# Side-chain swaps in a minibinder against peptide deformylase

A phenylalanine on a helix of peptide deformylase from Eubacteriales marked the site examined here, a hydrophobic landmark among acidic residues and lysines. The enzyme removes the formyl group from the N-terminus of newly made proteins.

Target sequence: MAVLPILQEGNEILRKKSVKVEKIDLNLSNLLDDMKETLTAAKGAGLAAPQIGKNIRVFIVDVEDGYYEFINPVILGTSGSQYGAEGCLSVKGKWGDVKRPRKVTVEAYDRYGKKFKTVAKDFFAKAIMHEYDHLDGILYIDKADNIRDEVEKK

Starting minibinder, 70 residues: VSEDYSDEELRLLVRAMVRYFEERGEAPRVVAALKAAYETDRPRAARLVQKVLNMYGPAPFMPYYEEEAR

Predicted complex (target, then binder):
């Protein structure tokens, strides 16, 4: 298992539309293990495969609701809204305010090829929508207001 | 970054985040998790704090943090 480099904004890979996973196999399981190691090291709430150089429709989320692996996710529905700060491991040192649904219903496959459905709210919903956008080459800075840099004060 | 917070820093950050979210009526499950983890599992609380900081940045919480530190 390895901690992989997280690609930064400006890399063309982050802007490509990801393709469906056709086969859920041991190679994908190994990638998911590496993604989890990478997310844990970065202390983030989520990571999408494009951020580590793979344009496939896979992301992971690790929030207080649990750790989830989403293979070939489909957004079944959204409701409500929330407006707040978002940052991204691929857009270092910046934050911006983004409008997201407050509730998201998503269906996906796990690493064992089993379909599941999850209803996410609040922070979990924000994380899901954020990572889902990566699969279509969308970064939060495309949607954000009030984009601001982290400035070291001395 | 493995050494993130002293016990006092963690306490202040948890309080700041709880205040921020409660005042906005947001993320009640995150609030509950922060409170519960801080009481019984400080390492878990620190990890959740870091995830929140990575998503939101420190700025939204700093006014509450500074007020609590006073």
């Amino acid at each position: 298992m390895a901690v992989l480099p997280i690609l930064q904004e400006g890399n063309e890979i982050l802007r490509k539309k990801s393709v469906k996973v056709e086969k859920i196999d041991l190679n994908l399981s190994n990638l998911l293990d590496d993604m989890k190691e990478t997310l844990t090291a970065a202390k983030g709430a989520g990571l999408a495969a494009p951020q580590i150089g793979k344009n496939i429709r896979v992301f992971i989320v690790d929030v207080e609701d649990g750790y989830y692996e989403f293979i070939n996710p489909v957004i079944l529905g959204t409701s409500g809204s929330q407006y707040g700060a978002e940052g991204c491991l691929s857009v270092k040192g910046k934050w911006g305010d983004v409008k997201r649904p407050r509730k998201v219903t998503v269906e996906a496959y796990d690493r064992y090829g089993k379909k599941f459905k999850t209803v996410a709210k609040d922070f979990f919903a924000k994380a899901i929508m954020h990572e889902y956008d990566h699969l279509d080459g969308i970064l939060y800075i495309d949607k954000a207001d009030n984009i601001r840099d982290e400035v070291e004060k001395k | 970054v493995s050494e993130d917070y002293s016990d006092e820093e963690l306490r202040l950050l948890v309080r700041a985040m709880v205040r921020y979210f409660e005042e906005r009526g947001e993320a009640p499950r995150v609030v509950a998790a922060l409170k519960a983890a801080y009481e019984t599992d400080r390492p878990r609380a620190a990890r959740l704090v870091q995830k929140v900081l990575n998503m939101y940045g420190p700025a939204p919480f700093m006014p509450y943090y500074e007020e609590e530190a006073r």

All structures and binding outcomes described here were predicted computationally, and none was measured.

In the starting design, binder helices 2 and 3 lay against that phenylalanine, target F123, and the acidic stretch from target D62 to D65. Helix 3 also reached target K43, and helix 4 began against target W95. Each variant applied one or more swaps to the incumbent, the best design at that point.

## The end of helix 3 and outlying positions

The first variant was D4E+R29A+M55R. Binder D4 and R29 had formed salt bridges with target K43 and D65, respectively. Binder M55 had rested against target E86, F123 and K126, with a main-chain hydrogen bond to target G87. With these swaps, the binder was predicted to rank far below the incumbent. No reliable bound structure emerged. Crowding a charged arginine between target F123 and K126 was a plausible cause, although the swaps were not separated.

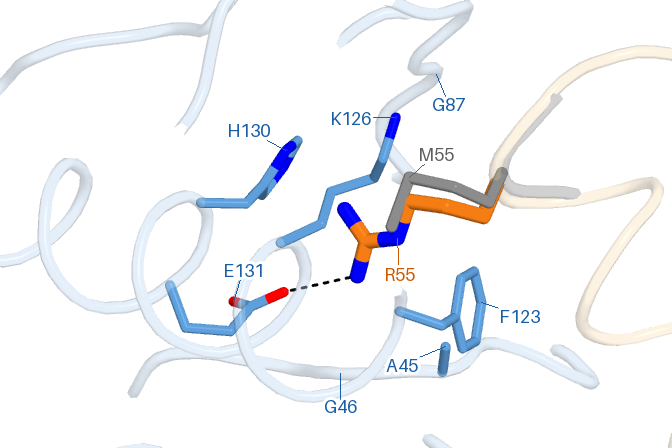
Binder swap M55R, with the old side chain gray, the new one orange, and target residues including G87, F123 and K126 blue. Throughout, dashed lines are the polar contacts of just the one model drawn; the text goes by what most predictions agree on, which may be fewer bonds.

Y56F removed the hydroxyl from a binder tyrosine that lay against target A85, F123 and K126. The computed estimate was that this swap weakened binding. The binder could no longer be placed with confidence. Since the ring remained, the hydroxyl appeared to matter, perhaps by suiting a partly polar environment, although it had shown no hydrogen bond to the target.

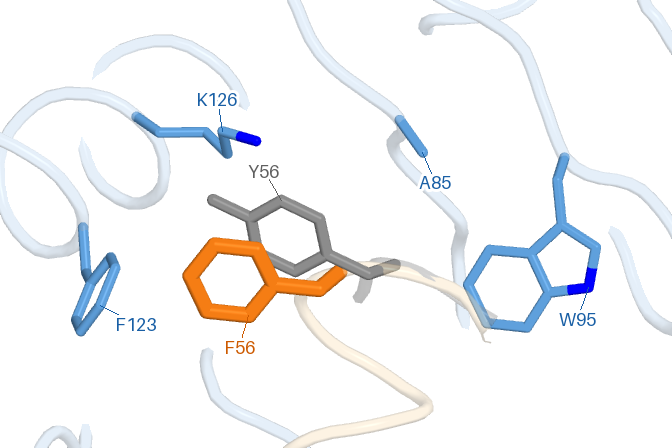
Binder swap Y56F beside target A85, W95, F123 and K126.

S2D+Y56N changed the same tyrosine along with binder S2, a loop residue with no lasting target contact. Relative to the incumbent, the variant was predicted to bind far worse. Its placement was uncertain. Asparagine is polar but short, and presumably could not cover the surface that the ring had occupied.

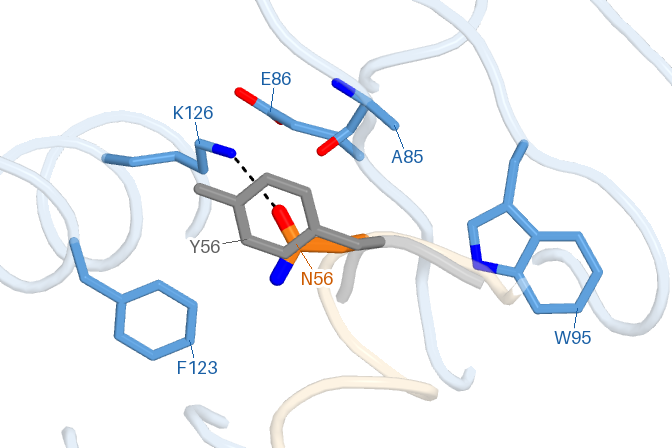
Binder swap Y56N near target A85, E86, F123 and K126.

A27I+Y56A cut the tyrosine back to a methyl group and enlarged binder A27, a loop residue that grazed target D122. Predicted affinity after these swaps was greatly reduced. Again there was no dependable complex. A27I may have contributed, but the results at position 56 were all consistent with a need for the whole tyrosine side chain.

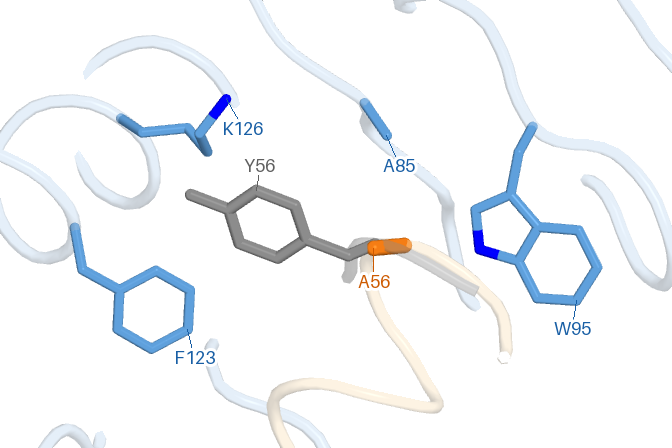
Binder swap Y56A, laid onto the earlier design's pose, with target A85, W95, F123 and K126.

D4T+G57Y replaced the binder aspartate paired with target K43 and the glycine just after helix 3, which lightly touched target W95. The computed call was much weaker binding than the incumbent's, so the starting design stayed in place. The variant had no well-defined bound position. It gave up a charge, and tyrosine may also have strained a turn suited to glycine's flexible backbone.

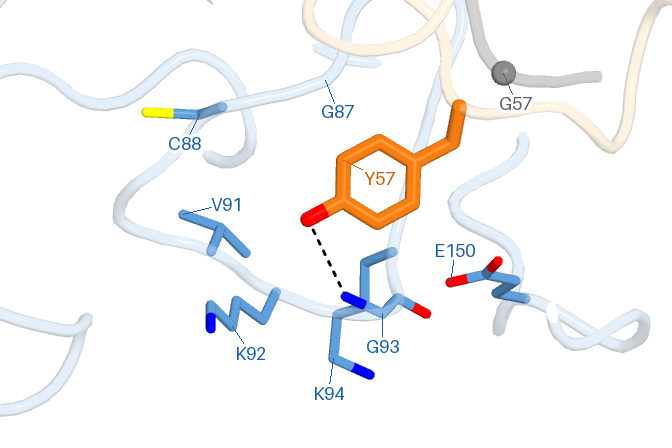
Binder swap G57Y near target G87, C88, K94 and E150.

## The charged flanks and helix 4

R29A+Q50D removed the helix 2 arginine paired with target D65 and put an acid in place of the helix 3 glutamine lying against target K43. Against the incumbent, predicted binding was stronger, and both swaps were carried forward. Binder D50 added a salt bridge to target K43, while A29 contacted target E64. Binder N54 lost its hydrogen bond to the backbone of target A42. The new charge pair offered a reasonable explanation, though this variant alone could not establish it.

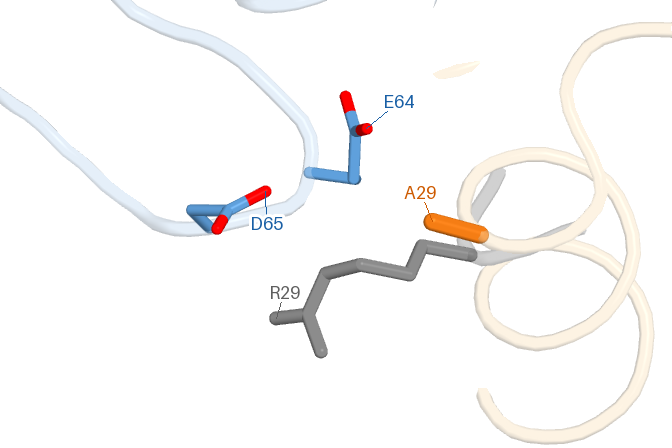
Binder swap R29A opposite target E64 and D65.

P60A+M62R altered two helix 4 residues, neither in steady contact with the target. With these swaps, the binder was predicted to rank above the incumbent, which it replaced. Binder R62 hydrogen-bonded to the backbone of target K153. Binder A60 made no lasting contact, but its neighbour A59 now met target E150 and bonded to it through the main chain. Arginine's reach, the removal of a rigid proline, or both may have helped helix 4 engage the target's C-terminal tail.

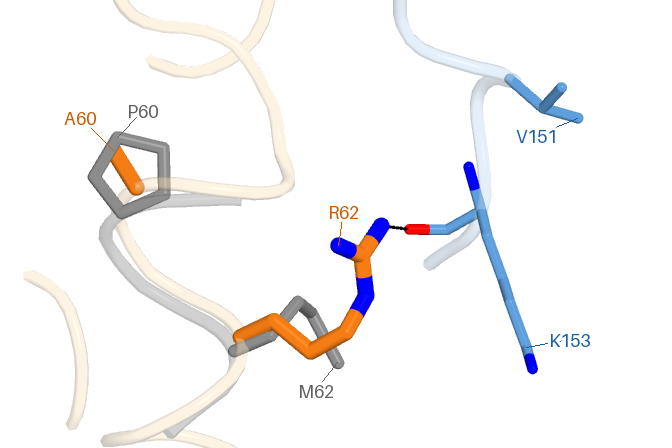
Binder swaps P60A+M62R with target V151 and K153.

A29R returned arginine to the binder position where alanine touched target E64. This was expected to leave binding about unchanged, and the incumbent kept its alanine. The salt bridge with target D65 re-formed, perhaps adding little because water competes for exposed charges. This indifference pointed to Q50D as the likelier source of the gain from R29A+Q50D.

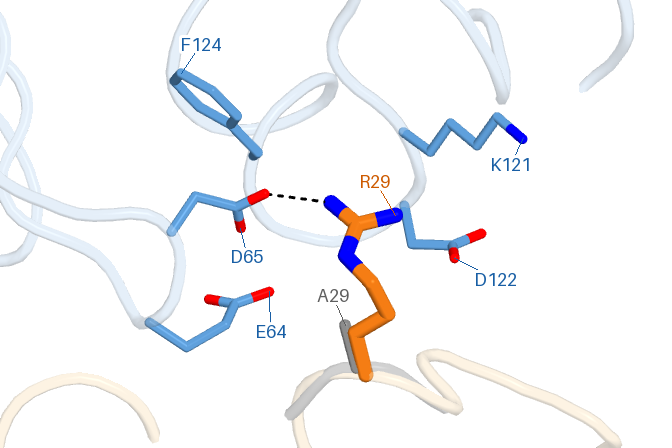
Binder swap A29R near target E64, D65, K121 and D122.

## Positions around target F123 and along the rim

M55K put a charge where the binder methionine lay against target E86, F123 and K126. Relative to the incumbent, the variant was predicted to bind worse. Lysine kept those contacts and added a hydrogen bond to the backbone of target G87, and binder N54 regained its bond to target A42. The cost of partly burying a positive charge near target K126 may have outweighed the added bonds.

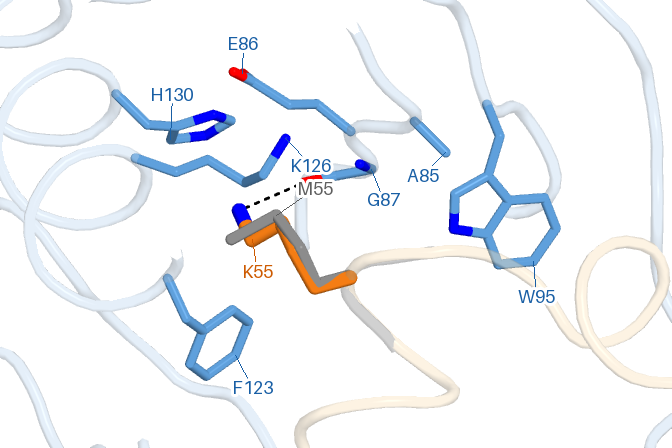
Binder swap M55K among target E86, G87, F123 and K126.

A27H+L48H+M55L changed that methionine, the loop alanine near target D122, and a helix 3 leucine resting on target E64. Modelled affinity after these swaps was sharply reduced. Binder H27 met target D122 and F123 and bonded to the latter's backbone, and binder N54 again reached target A42. However, H48 had no steady target contact, and L55 did not reach target E86. Poorer packing along helix 3 was a likely cause, though no single swap could be blamed.

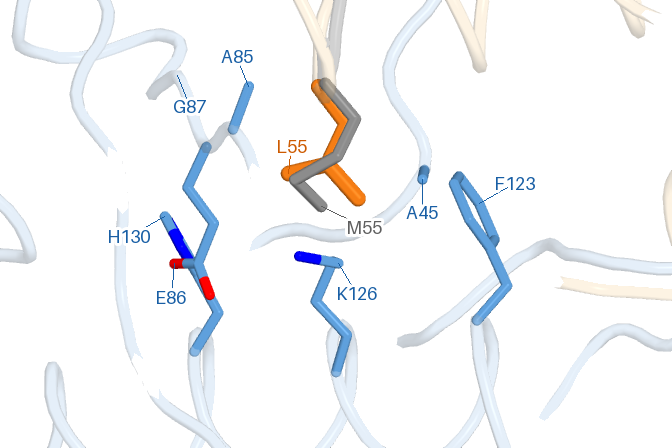
Binder swap M55L with target A45, E86, G87, F123 and K126.

V1M+A29R+V30L combined a swap at the binder's N-terminus, which skimmed target K43, with two in helix 2. There A29 had touched target E64, and V30 had touched target E64 and F123. The computed call was improved binding, and this variant became the incumbent. Binder L30 kept the valine's partners, R29 paired with target D65, M1 remained peripheral, and N54 recovered its bond to target A42. Since A29R alone had been neutral, a closer fit of leucine against target F123 was plausible, but V30L was not tested separately.

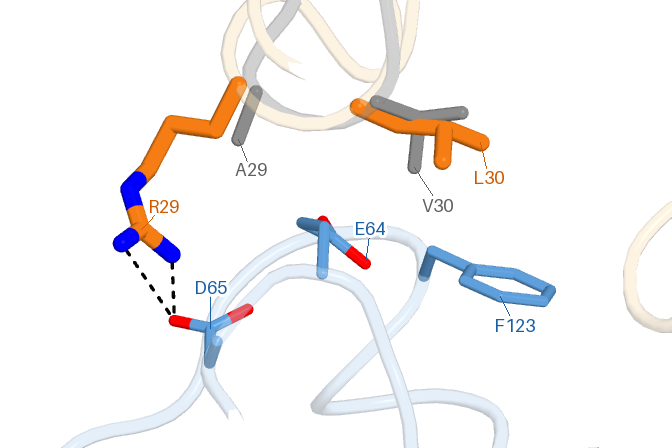
Binder swaps A29R+V30L facing target E64, D65 and F123.

L30I+G57L exchanged that leucine for its isomer and replaced the binder glycine at the edge of target W95 and E150. Against the incumbent, predicted binding was far weaker. No trustworthy pose remained to show contacts. Both variants with a bulky residue at position 57 had fared badly, suggesting a need for glycine, although isoleucine's branching near the backbone could also have disturbed helix 2.

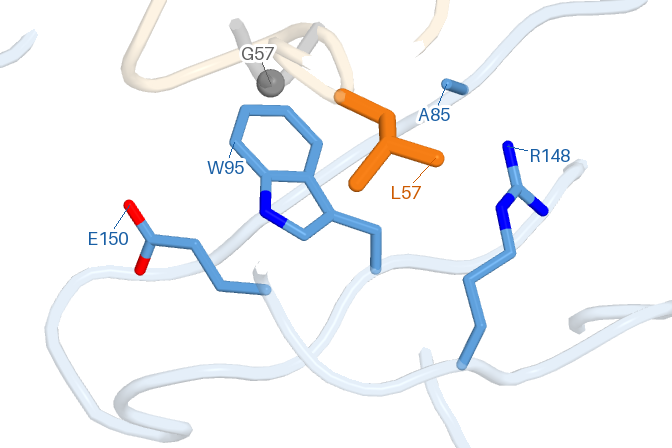
Binder swap G57L near target A85, W95, R148 and E150.

R29Y+D50W introduced aromatic rings at two charged binder positions. R29 had paired with target D65, while D50 by now lay against target K43 without a steady salt bridge. With these swaps, the binder was expected to rank below the incumbent. Y29 only brushed target E64, and W50 stayed against target K43. Binder V52 gained contact with target F123, but A59 lost its hydrogen bond to target E150. Rings were probably a poorer match than complementary charges for these flanks.

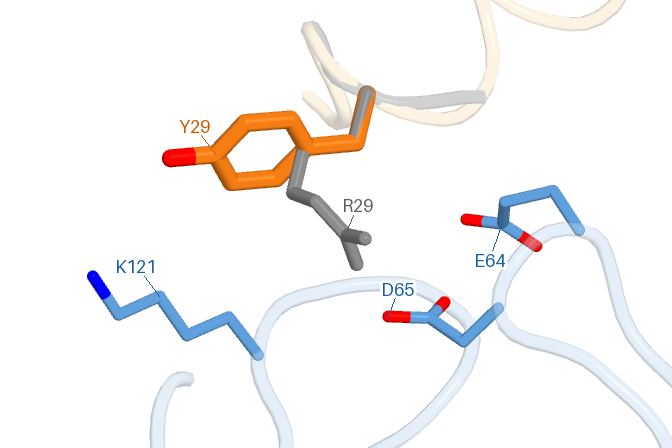
Binder swap R29Y opposite target E64, D65 and K121.

## The start of helix 2 and the surrounding helices

P28K+L30S+Y65F affected binder helices 2 and 4. P28 had grazed target D122, L30 had covered target E64 and F123, and Y65 had both touched and hydrogen-bonded to target K154. The computed estimate was that the combination greatly weakened binding. K28 remained marginal, S30 bonded to target E64 but no longer reached F123, and F65 lost hold of the target's tail. The loss of hydrophobic cover, of the tail contact, or of both could have explained the drop.

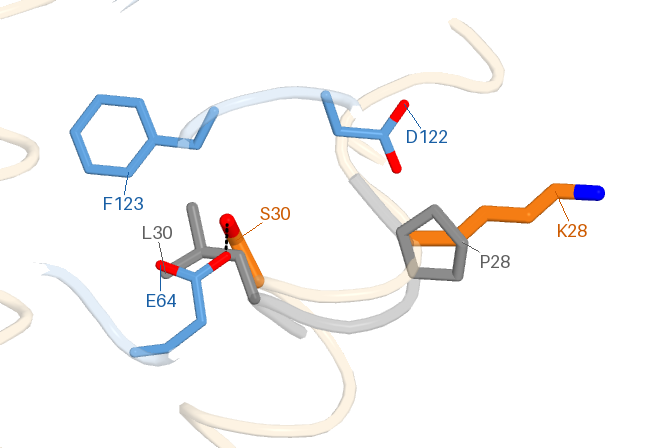
Binder swaps P28K+L30S with target E64, D122 and F123.

L13G removed a helix 1 side chain that had no regular contact with the target. Relative to the incumbent, the variant was predicted to bind about the same, and it was not retained. G13 also stayed out of the interface, while binder V52 came against target F123. Lying outside the binding surface presumably made the position tolerant, though glycine generally destabilizes helices.

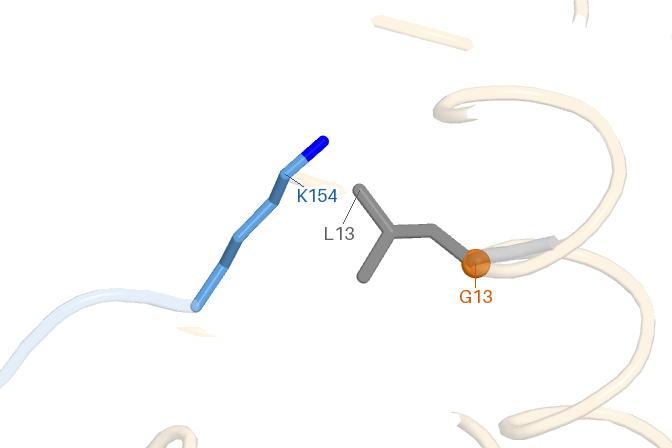
Binder swap L13G, shown with target K154.

P28K alone replaced the helix 2 proline at the fringe of target D122. Predicted affinity after this swap was essentially unchanged, and the proline stayed. Lysine made the same glancing contact and formed no salt bridge. The large loss with P28K+L30S+Y65F therefore more likely came from one or both of the other swaps.

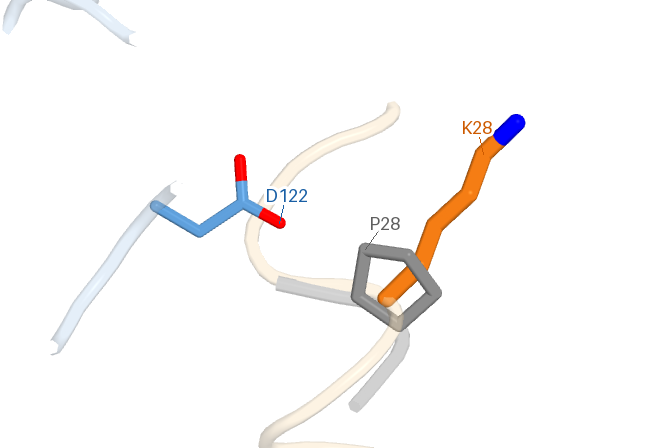
Binder swap P28K beside target D122.

A27N placed a small amide in the binder loop before helix 2, where alanine had scarcely reached target D122. The computed call was improved binding, and the swap was carried forward. N27 hydrogen-bonded to the backbone of target F123, and binder R29 added a salt bridge with target E64. Asparagine appeared to have a suitable reach for that backbone, and may have steadied the start of the helix against the acidic loop.

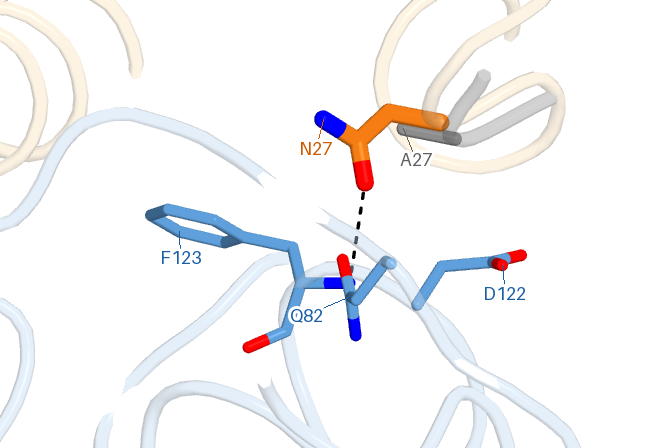
Binder swap A27N near target Q82, D122 and F123.

## The target-facing sides of helices 3 and 4

D50Q+M55Y+P58R changed the binder aspartate beside target K43, the methionine against target E86, F123 and K126, and the proline against target W95, E150 and K153. Compared with the incumbent, predicted binding was far weaker. Q50 and Y55 kept their predecessors' partners, and Y55 added a main-chain bond to target W95. R58 bonded through its backbone to target E150 but lost the proline's packing. Target E64 also lost its salt bridge with binder R29, its backbone bond with binder R44 and its contact with binder L48. The larger side chains may have shifted the binder enough to loosen that flank.

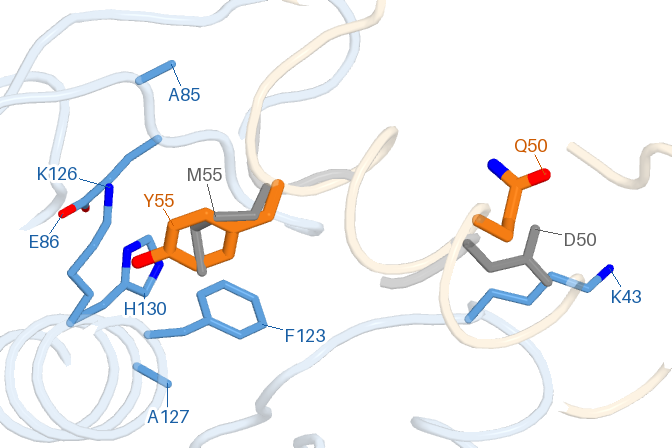
Binder swaps D50Q+M55Y with target K43, E86, F123 and K126.

K51N+R62D removed two positive charges from the binder. K51 had lain along target G44, A45 and D62, engaging that aspartate through both a salt bridge and a hydrogen bond to its backbone. Binder R62 by now paired with target E150. With these swaps, the binder was predicted to rank below the incumbent. N51 kept target A45 and the backbone bond, but both salt bridges disappeared. Binder R44 moved from target E64 to D62 and V63, and binder R47 bonded to the backbone of target G44. Binder N54 and Y56 lost target A42 and K126, respectively. The rearrangement apparently did not repay the lost charge pairing.

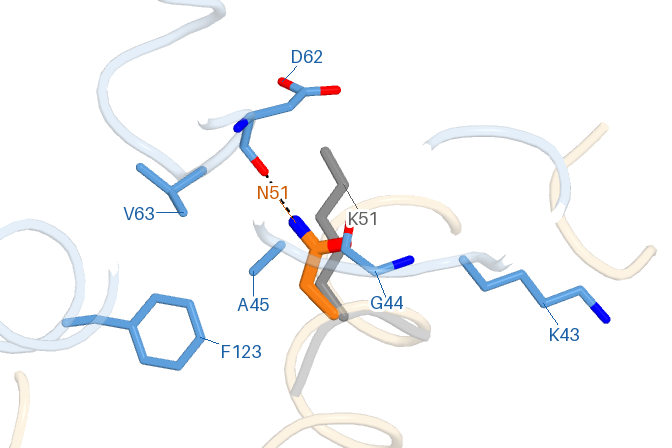
Binder swap K51N among target G44, A45, D62 and V63.

## The whole interface

The best design overall was the incumbent established by A27N, predicted to bind far better than the start. It carried V1M+A27N+V30L+Q50D+P60A+M62R, with position 29 back at its original arginine.

Final sequence: MSEDYSDEELRLLVRAMVRYFEERGENPRLVAALKAAYETDRPRAARLVDKVLNMYGPAAFRPYYEEEAR

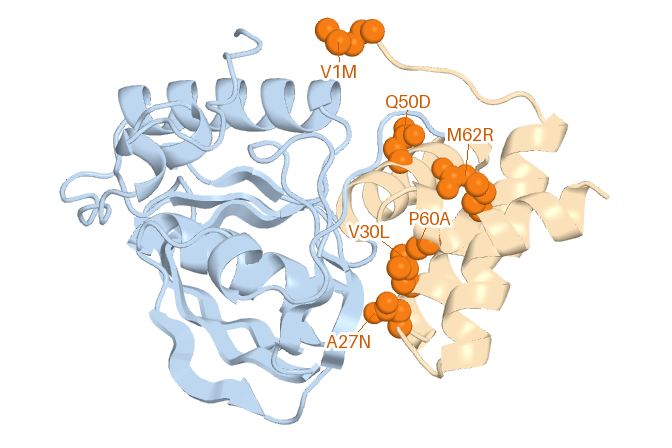
The whole final complex, with the target pale blue, the binder pale orange, and side chains that differ from the start as orange spheres.

The predictions favored an uncharged core around target F123, made of leucine at binder position 30, flexible methionine at 55 and tyrosine at 56. Single swaps supported M55 and Y56, as well as an asparagine at 27 able to reach the target backbone. The evidence for binder L30, for G57 in the turn and for P58 against target W95 came only from combined swaps.

Around that core, the favored designs matched the target's charges and polar groups. Binder D50 lay beside target K43, K51 paired with target D62, and R62 and Y65 held the target's tail, although none of these positions was varied alone. Binder positions 13 and 28 tolerated the single swaps tried, and 29 accepted alanine or arginine.

The predictions argued against a positive charge at binder position 55 and any trimming of Y56. Less directly, they disfavored bulk at 57, a small polar residue at 30, and removal of the positive charges at 51 and 62. Added hydrogen bonds did not raise predicted affinity in variants that also buried a charge or gave up hydrophobic packing.